Interviewer: The target is bacterial 8-oxo-dGTP diphosphatase.

Target sequence: MCADRTTIVVAALLCEQARLLICQRAPTGEFPNKWEFPGGKLEPGEDPQAALRRELFEELAILAEIGEEVWRTEHQYPGYPPVRLLFFAVRSYSGTVENRVFQQVRWTALPDLVSYDFLEADRPLVESLASGEMLLSECEKPQS

Starting minibinder: LHFTIKEKFEIMRMLYKAFRKSAKEIKQAEKDKAKGDKKAEKIIKMNRERIAKILAEVEMVLQR

Structure prediction before any mutation:
């Protein structure tokens, strides 16, 4: 039986100088205070990269050039429909990151990611990034 | 930044929607200001800045 009601969620791995932008959810509402990558659900008729571009603009005030999908996973939280999460690298962006919706945002060195209380669905990706098992070319630019 | 023609069309729709949202927020905040709401001036300023940024993004997207 195919999954009829799976929600597609897109998220960005926005990296500069070996630091990823990570975001803390509000202290109220769903999954309070958990950490996540910026992104959101697709709207009807929206392709994943367009959805992610829209979400980054709405949440962080940046206009992003979305790169390749680099990770995907499926997860079901208790009491919620199944989700399919698609993670994309960000090639570049215009604008300055402005936190419009999160409790806080942080540029975090990859090894330090494991010290944050991420959503359960994100943890395998976080561990892979922090250990260096997964590499992002956008993170490999030398510091000036 | 490099966008395909299809992506430029999608981005222009997104920017237009954002422009309309900020314009509506200014209109509501002007009403609130008239009623003495002290937060309204900050909301107006914030959204005017957002519109200025939207227009700059439109110019960038429309360049060759």
């Amino acid at each position: 039986m195919c999954a009829d009601r799976t929600t597609i969620v897109v998220a960005a791995l926005l990296c500069e100088q070996a630091r990823l932008l990570i975001c803390q959810r509000a202290p109220t509402g769903e999954f309070p205070n958990k950490w996540e990558f910026p992104g959101g659900k697709l709207e009807p008729g929206e392709d994943p990269q367009a959805a992610l571009r829209r979400e980054l603009f709405e949440e962080l005030a940046i206009l992003a050039e979305i790169g390749e999908e680099v990770w995907r996973t499926e997860h079901q939280y208790p009491g919620y429909p199944p989700v399919r999460l698609l993670f994309f690298a960000v090639r570049s962006y215009s604008g300055t990151v402005e936190n419009r919706v999160f409790q806080q945002v942080r540029w975090t060195a990859l090894p330090d990611l494991v010290s944050y209380d991420f959503l359960e669905a994100d943890r395998p990706l976080v561990e892979s990034l922090a250990s260096g098992e997964m590499l992002l070319s956008e993170c490999e630019k030398p510091q000036s | 930044l490099h966008f395909t023609i299809k992506e430029k069309f999608e981005i222009m729709r997104m920017l237009y929607k954002a422009f309309r949202k900020s314009a509506k927020e200014i209109k509501q905040a002007e009403k609130d200001k008239a009623k003495g709401d002290k937060k309204a001036e900050k909301i107006i300023k914030m959204n005017r800045e957002r519109i200025a940024k939207i227009l700059a993004e439109v110019e960038m997207v429309l360049q060759r």

Every structure described, and every gain, loss or neutral effect, is a computational estimate rather than a measurement.

What does the binder substitution L1G do?

Designer: Leu1, in the binder's opening loop, rests against target Tyr93 and Ser94. Glycine is predicted to impair binding and is not kept. The mutant has no reliable pose, perhaps because the lost side chain anchors this loop.

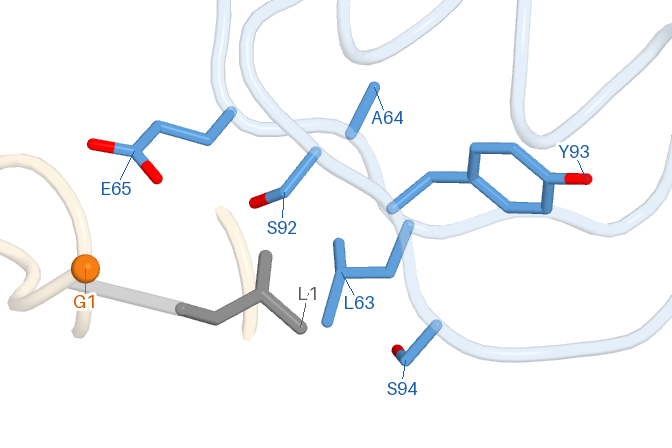
L1G beside target Ser92, Tyr93 and Ser94, with the old side chain gray, the new residue orange and target residues blue. These views use one predicted model apiece and draw its polar contacts as dashes; some don't hold up in repeat predictions, and the text doesn't count them.

Interviewer: What about V61K?

Designer: Val61, in the binder's second helix, only grazes target Leu63. The mutant ranks far lower, so valine stays. No dependable complex emerges; a charge may be poorly tolerated beside that nonpolar side chain.

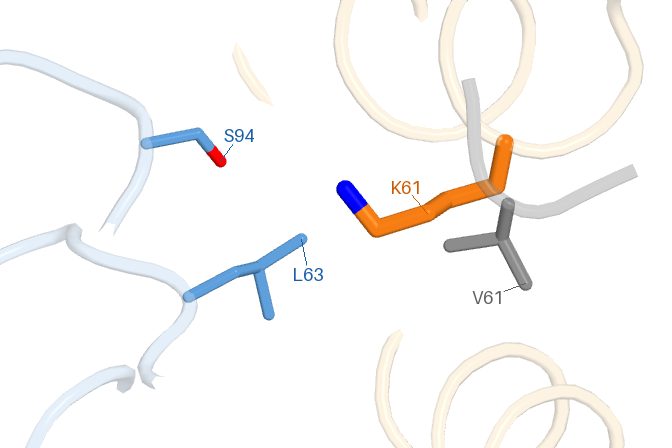
V61K near target Leu63 and Ser94.

Interviewer: How do E7Q and I54L fare together?

Designer: Binder Glu7, in the first helix, forms a salt bridge with target Arg53, while binder Ile54, in the second, brushes target Phe57. The predicted effect is strongly negative, and both are dropped. The binder's placement becomes uncertain, and neither substitution can be blamed alone.

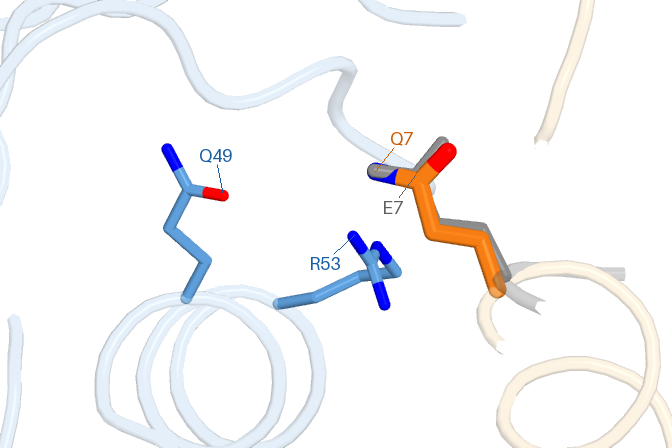
E7Q overlaid on the parent's pose, near target Gln49 and Arg53.

Interviewer: And K6R?

Designer: Lys6, in the binder's first helix, has marginal contact with target Asp47. The mutant ranks about the same, leaving the parent sequence unchanged. Arginine finds no lasting partner, which suggests a peripheral position.

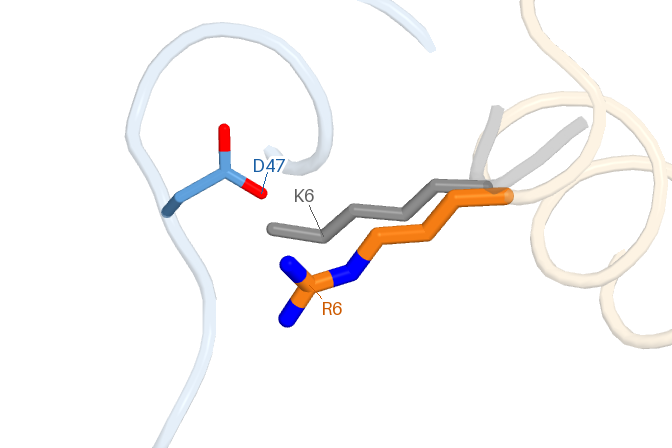
K6R near target Asp47.

Interviewer: What happens with R64M?

Designer: Arg64 ends the binder and makes no stable target contact. Methionine is predicted to improve binding, so R64M enters the parent sequence. It makes no stable contact either, so the contacts do not explain the gain.

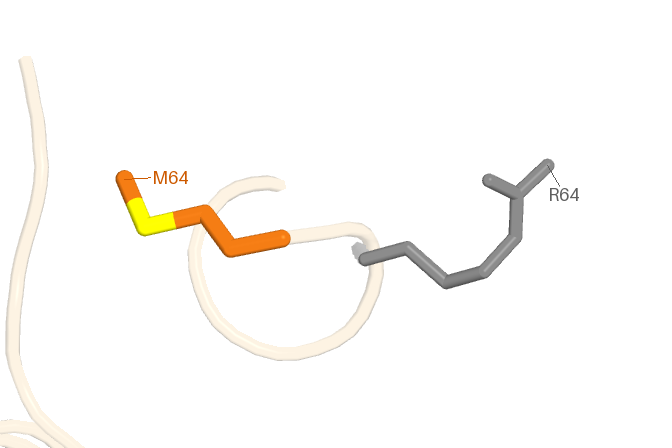
R64M, with no target residue close enough to draw.

Interviewer: What if L1M and E7R are added?

Designer: In this parent, binder Leu1 lies against target Glu65, Ser92 and Tyr93, and binder Glu7 still pairs with target Arg53. The mutant ranks much lower and is discarded. It has no trustworthy pose. Repulsion between the arginines is plausible, but cannot be separated from the loop change.

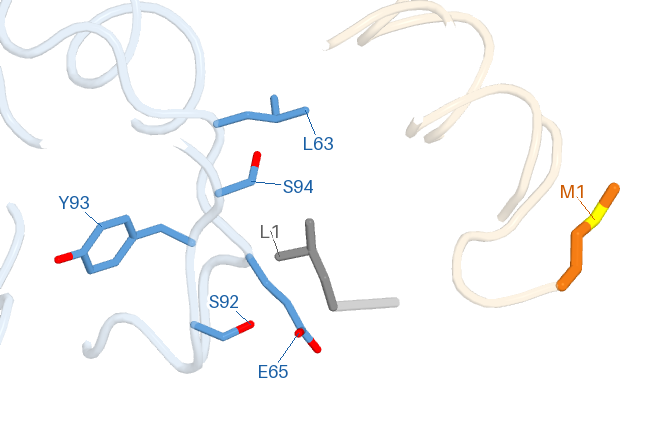
L1M overlaid on the parent's pose, near target Glu65, Ser92 and Tyr93.

Interviewer: And L1F by itself?

Designer: This replaces the same leucine beside target Glu65, Ser92 and Tyr93. It is predicted to impair binding severely, so leucine remains. The complex is no longer reliably modelled. Since glycine also loses, the site probably prefers a medium-sized aliphatic side chain.

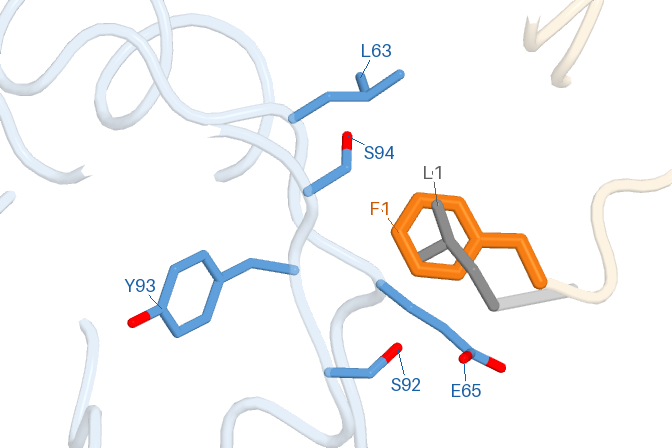
L1F near target Glu65, Ser92 and Tyr93.

Interviewer: What comes of pairing F3L with E57S?

Designer: Phe3, in the binder's opening loop, covers target strand residues Leu63, Ala64 and Glu65. Binder Glu57, in the second helix, touches target Leu63 and hydrogen-bonds to target Ser94. The predicted effect is sharply negative, and neither is retained. No convincing pose remains; either smaller side chain could be responsible.

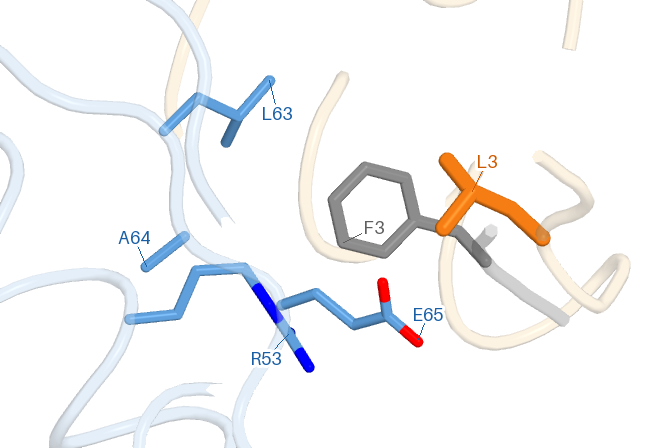
F3L overlaid on the parent's pose, near target Leu63, Ala64 and Glu65.

Interviewer: How about I11L?

Designer: Ile11, in the binder's first helix, sits against target Arg53 and Leu63. The mutant ranks far lower and is set aside. Its placement is uncertain. These side chains are isomers, so the fit probably depends on where they branch.

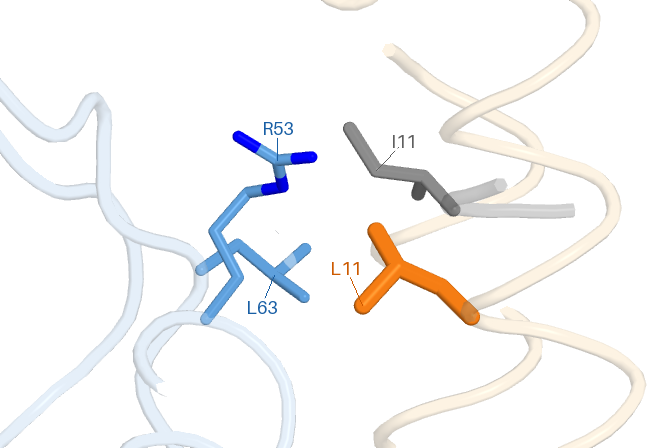
I11L near target Arg53 and Leu63.

Interviewer: What does F3L do alone?

Designer: It removes the ring lying over target Leu63, Ala64 and Glu65. This is predicted to impair binding greatly, so phenylalanine stays. Again there is no reliable pose, suggesting that a flat ring suits this strand. F3L could account for the earlier pair's loss, though E57S alone remains untested.

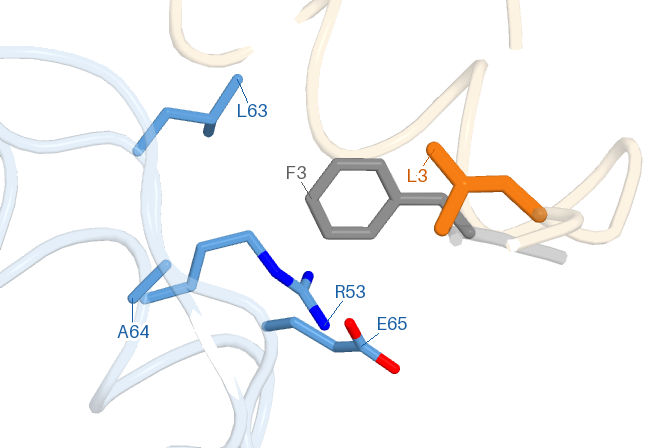
F3L alone, overlaid on the parent's pose near target Leu63, Ala64 and Glu65.

Interviewer: And A18V?

Designer: Ala18, in the binder's first helix, meets Phe57 on a target helix. The predicted effect is strongly negative, and alanine is kept. The mutant cannot be placed with confidence. Valine may crowd the ring, and it also favors helices less.

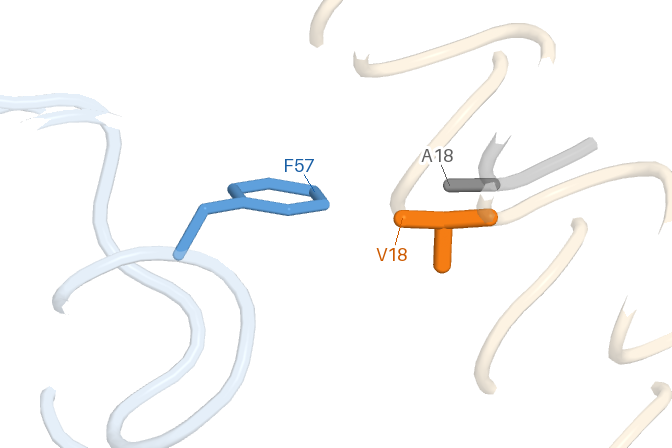
A18V near target Phe57.

Interviewer: What about E7Q with E10Q?

Designer: Both glutamates, on the binder's first helix, form salt bridges with target Arg53, but Glu10 also lies near the negative target Asp47. The mutant ranks higher, and both substitutions join the parent sequence.

Binder Gln7 still leans on target Arg53. Binder Gln10 touches target Ala50 and hydrogen-bonds to its backbone and to Arg53. Among other shifts, target Glu98 switches its salt bridge from binder Lys53 to Arg50. Relieving repulsion while keeping polar contacts may explain the gain, though neither substitution is isolated. E7Q is tolerable here, which casts suspicion on I54L in the earlier pair.

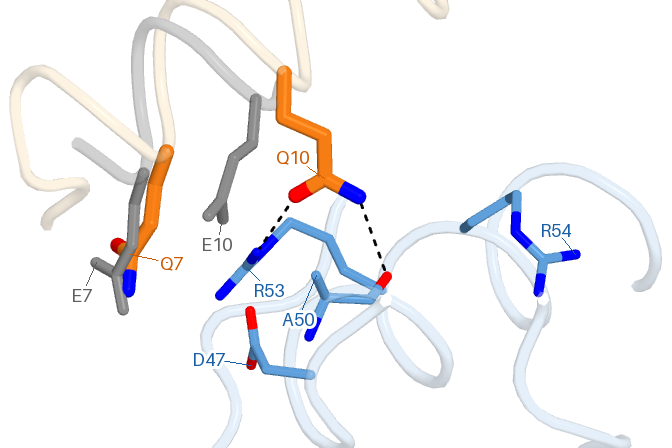
E7Q and E10Q near target Asp47, Ala50, Arg53 and Arg54.

Interviewer: How does E57F fare?

Designer: Binder Glu57 now touches only target Leu63. Phenylalanine is predicted to improve binding and is carried forward. Its ring reaches target Phe57, Ile62, Leu63, Ser94 and Gly95, probably burying a largely nonpolar patch better than a carboxylate can. Elsewhere, binder Gln10 trades target Ala50 for a hydrogen bond to Asp47, and binder Lys53 regains target Glu98.

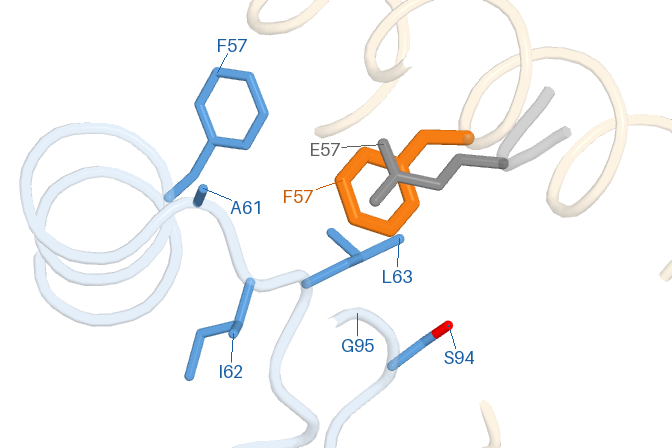
E57F near target Phe57, Ile62, Leu63, Ser94 and Gly95.

Interviewer: What is the effect of R50Q?

Designer: Arg50, in the binder's second helix, lies against target Arg100 despite their like charges. The predicted effect is negative, so arginine stays. Glutamine does hydrogen-bond to Arg100, but arginine's longer side chain may offer packing that outweighs the repulsion.

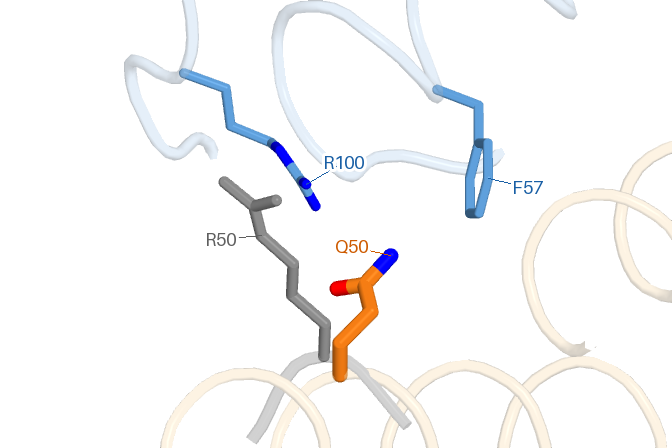
R50Q near target Phe57 and Arg100.

Interviewer: And A18V in the current parent sequence?

Designer: Binder Ala18 still contacts target Phe57. The mutant again ranks far lower and is dropped. This time valine is modelled against that ring, while the binder's own Phe57 loses target Ile62. The extra bulk may disturb neighboring packing.

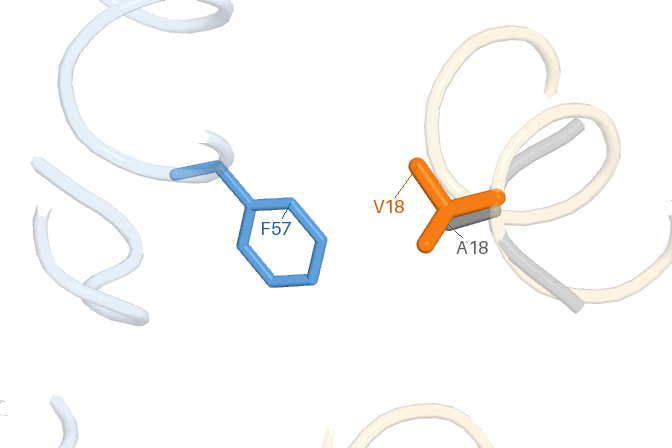
A18V in the updated parent, near target Phe57.

Interviewer: What do L1V and V61P do together?

Designer: Binder Leu1 contacts target Glu65, Ser92 and Tyr93, and binder Val61 skims target Leu63. The pair is predicted to impair binding severely and is not adopted. No dependable pose results. Proline could distort the second helix, or valine could fit the loop's site poorly.

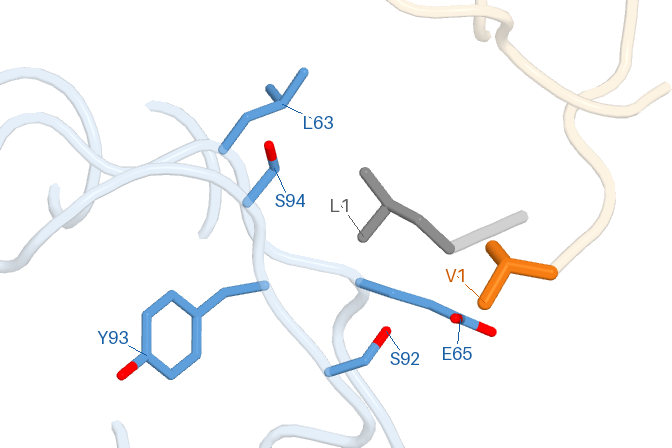
L1V overlaid on the parent's pose, near target Glu65, Ser92 and Tyr93.

Interviewer: Which design is best overall?

Designer: The one carrying E7Q, E10Q, E57F and R64M. It ranks far higher than the start, with a confidently predicted interface.

Final sequence: LHFTIKQKFQIMRMLYKAFRKSAKEIKQAEKDKAKGDKKAEKIIKMNRERIAKILAFVEMVLQM

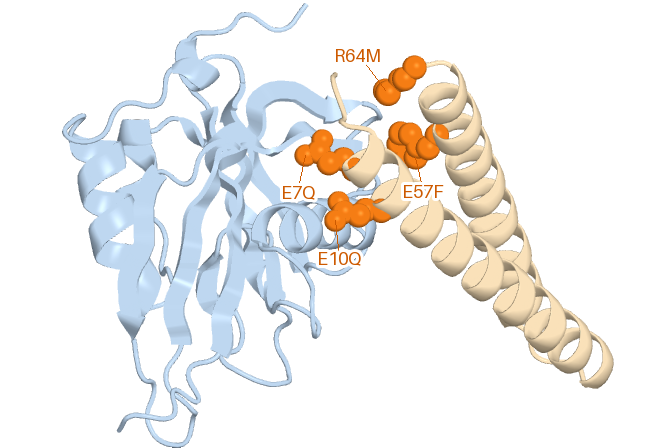
The final complex, with the target pale blue, the binder pale orange and the substituted side chains as orange spheres.

Interviewer: What does this target want from a binder?

Designer: The predictions favor closely fitted nonpolar side chains around target Phe57, Leu63 and the neighboring strands. On the binder, that means leucine at 1, aromatic rings at 3 and 57, isoleucine at 11 and a small alanine at 18. Binder Met14, Leu15 and Met60 add packing, though alternatives there are untested.

Near target Asp47 and Arg53, they favor neutral glutamines at binder positions 7 and 10, taken together. Binder Arg50 is preferred to glutamine beside target Arg100, and binder Lys53 supplies a positive charge for target Glu98. Methionine is favored at binder position 64 for no evident contact reason.

They argue against reshaping binder positions 1, 3 and 11 or enlarging 18, even with similar residues, and against lysine, and possibly proline, at 61.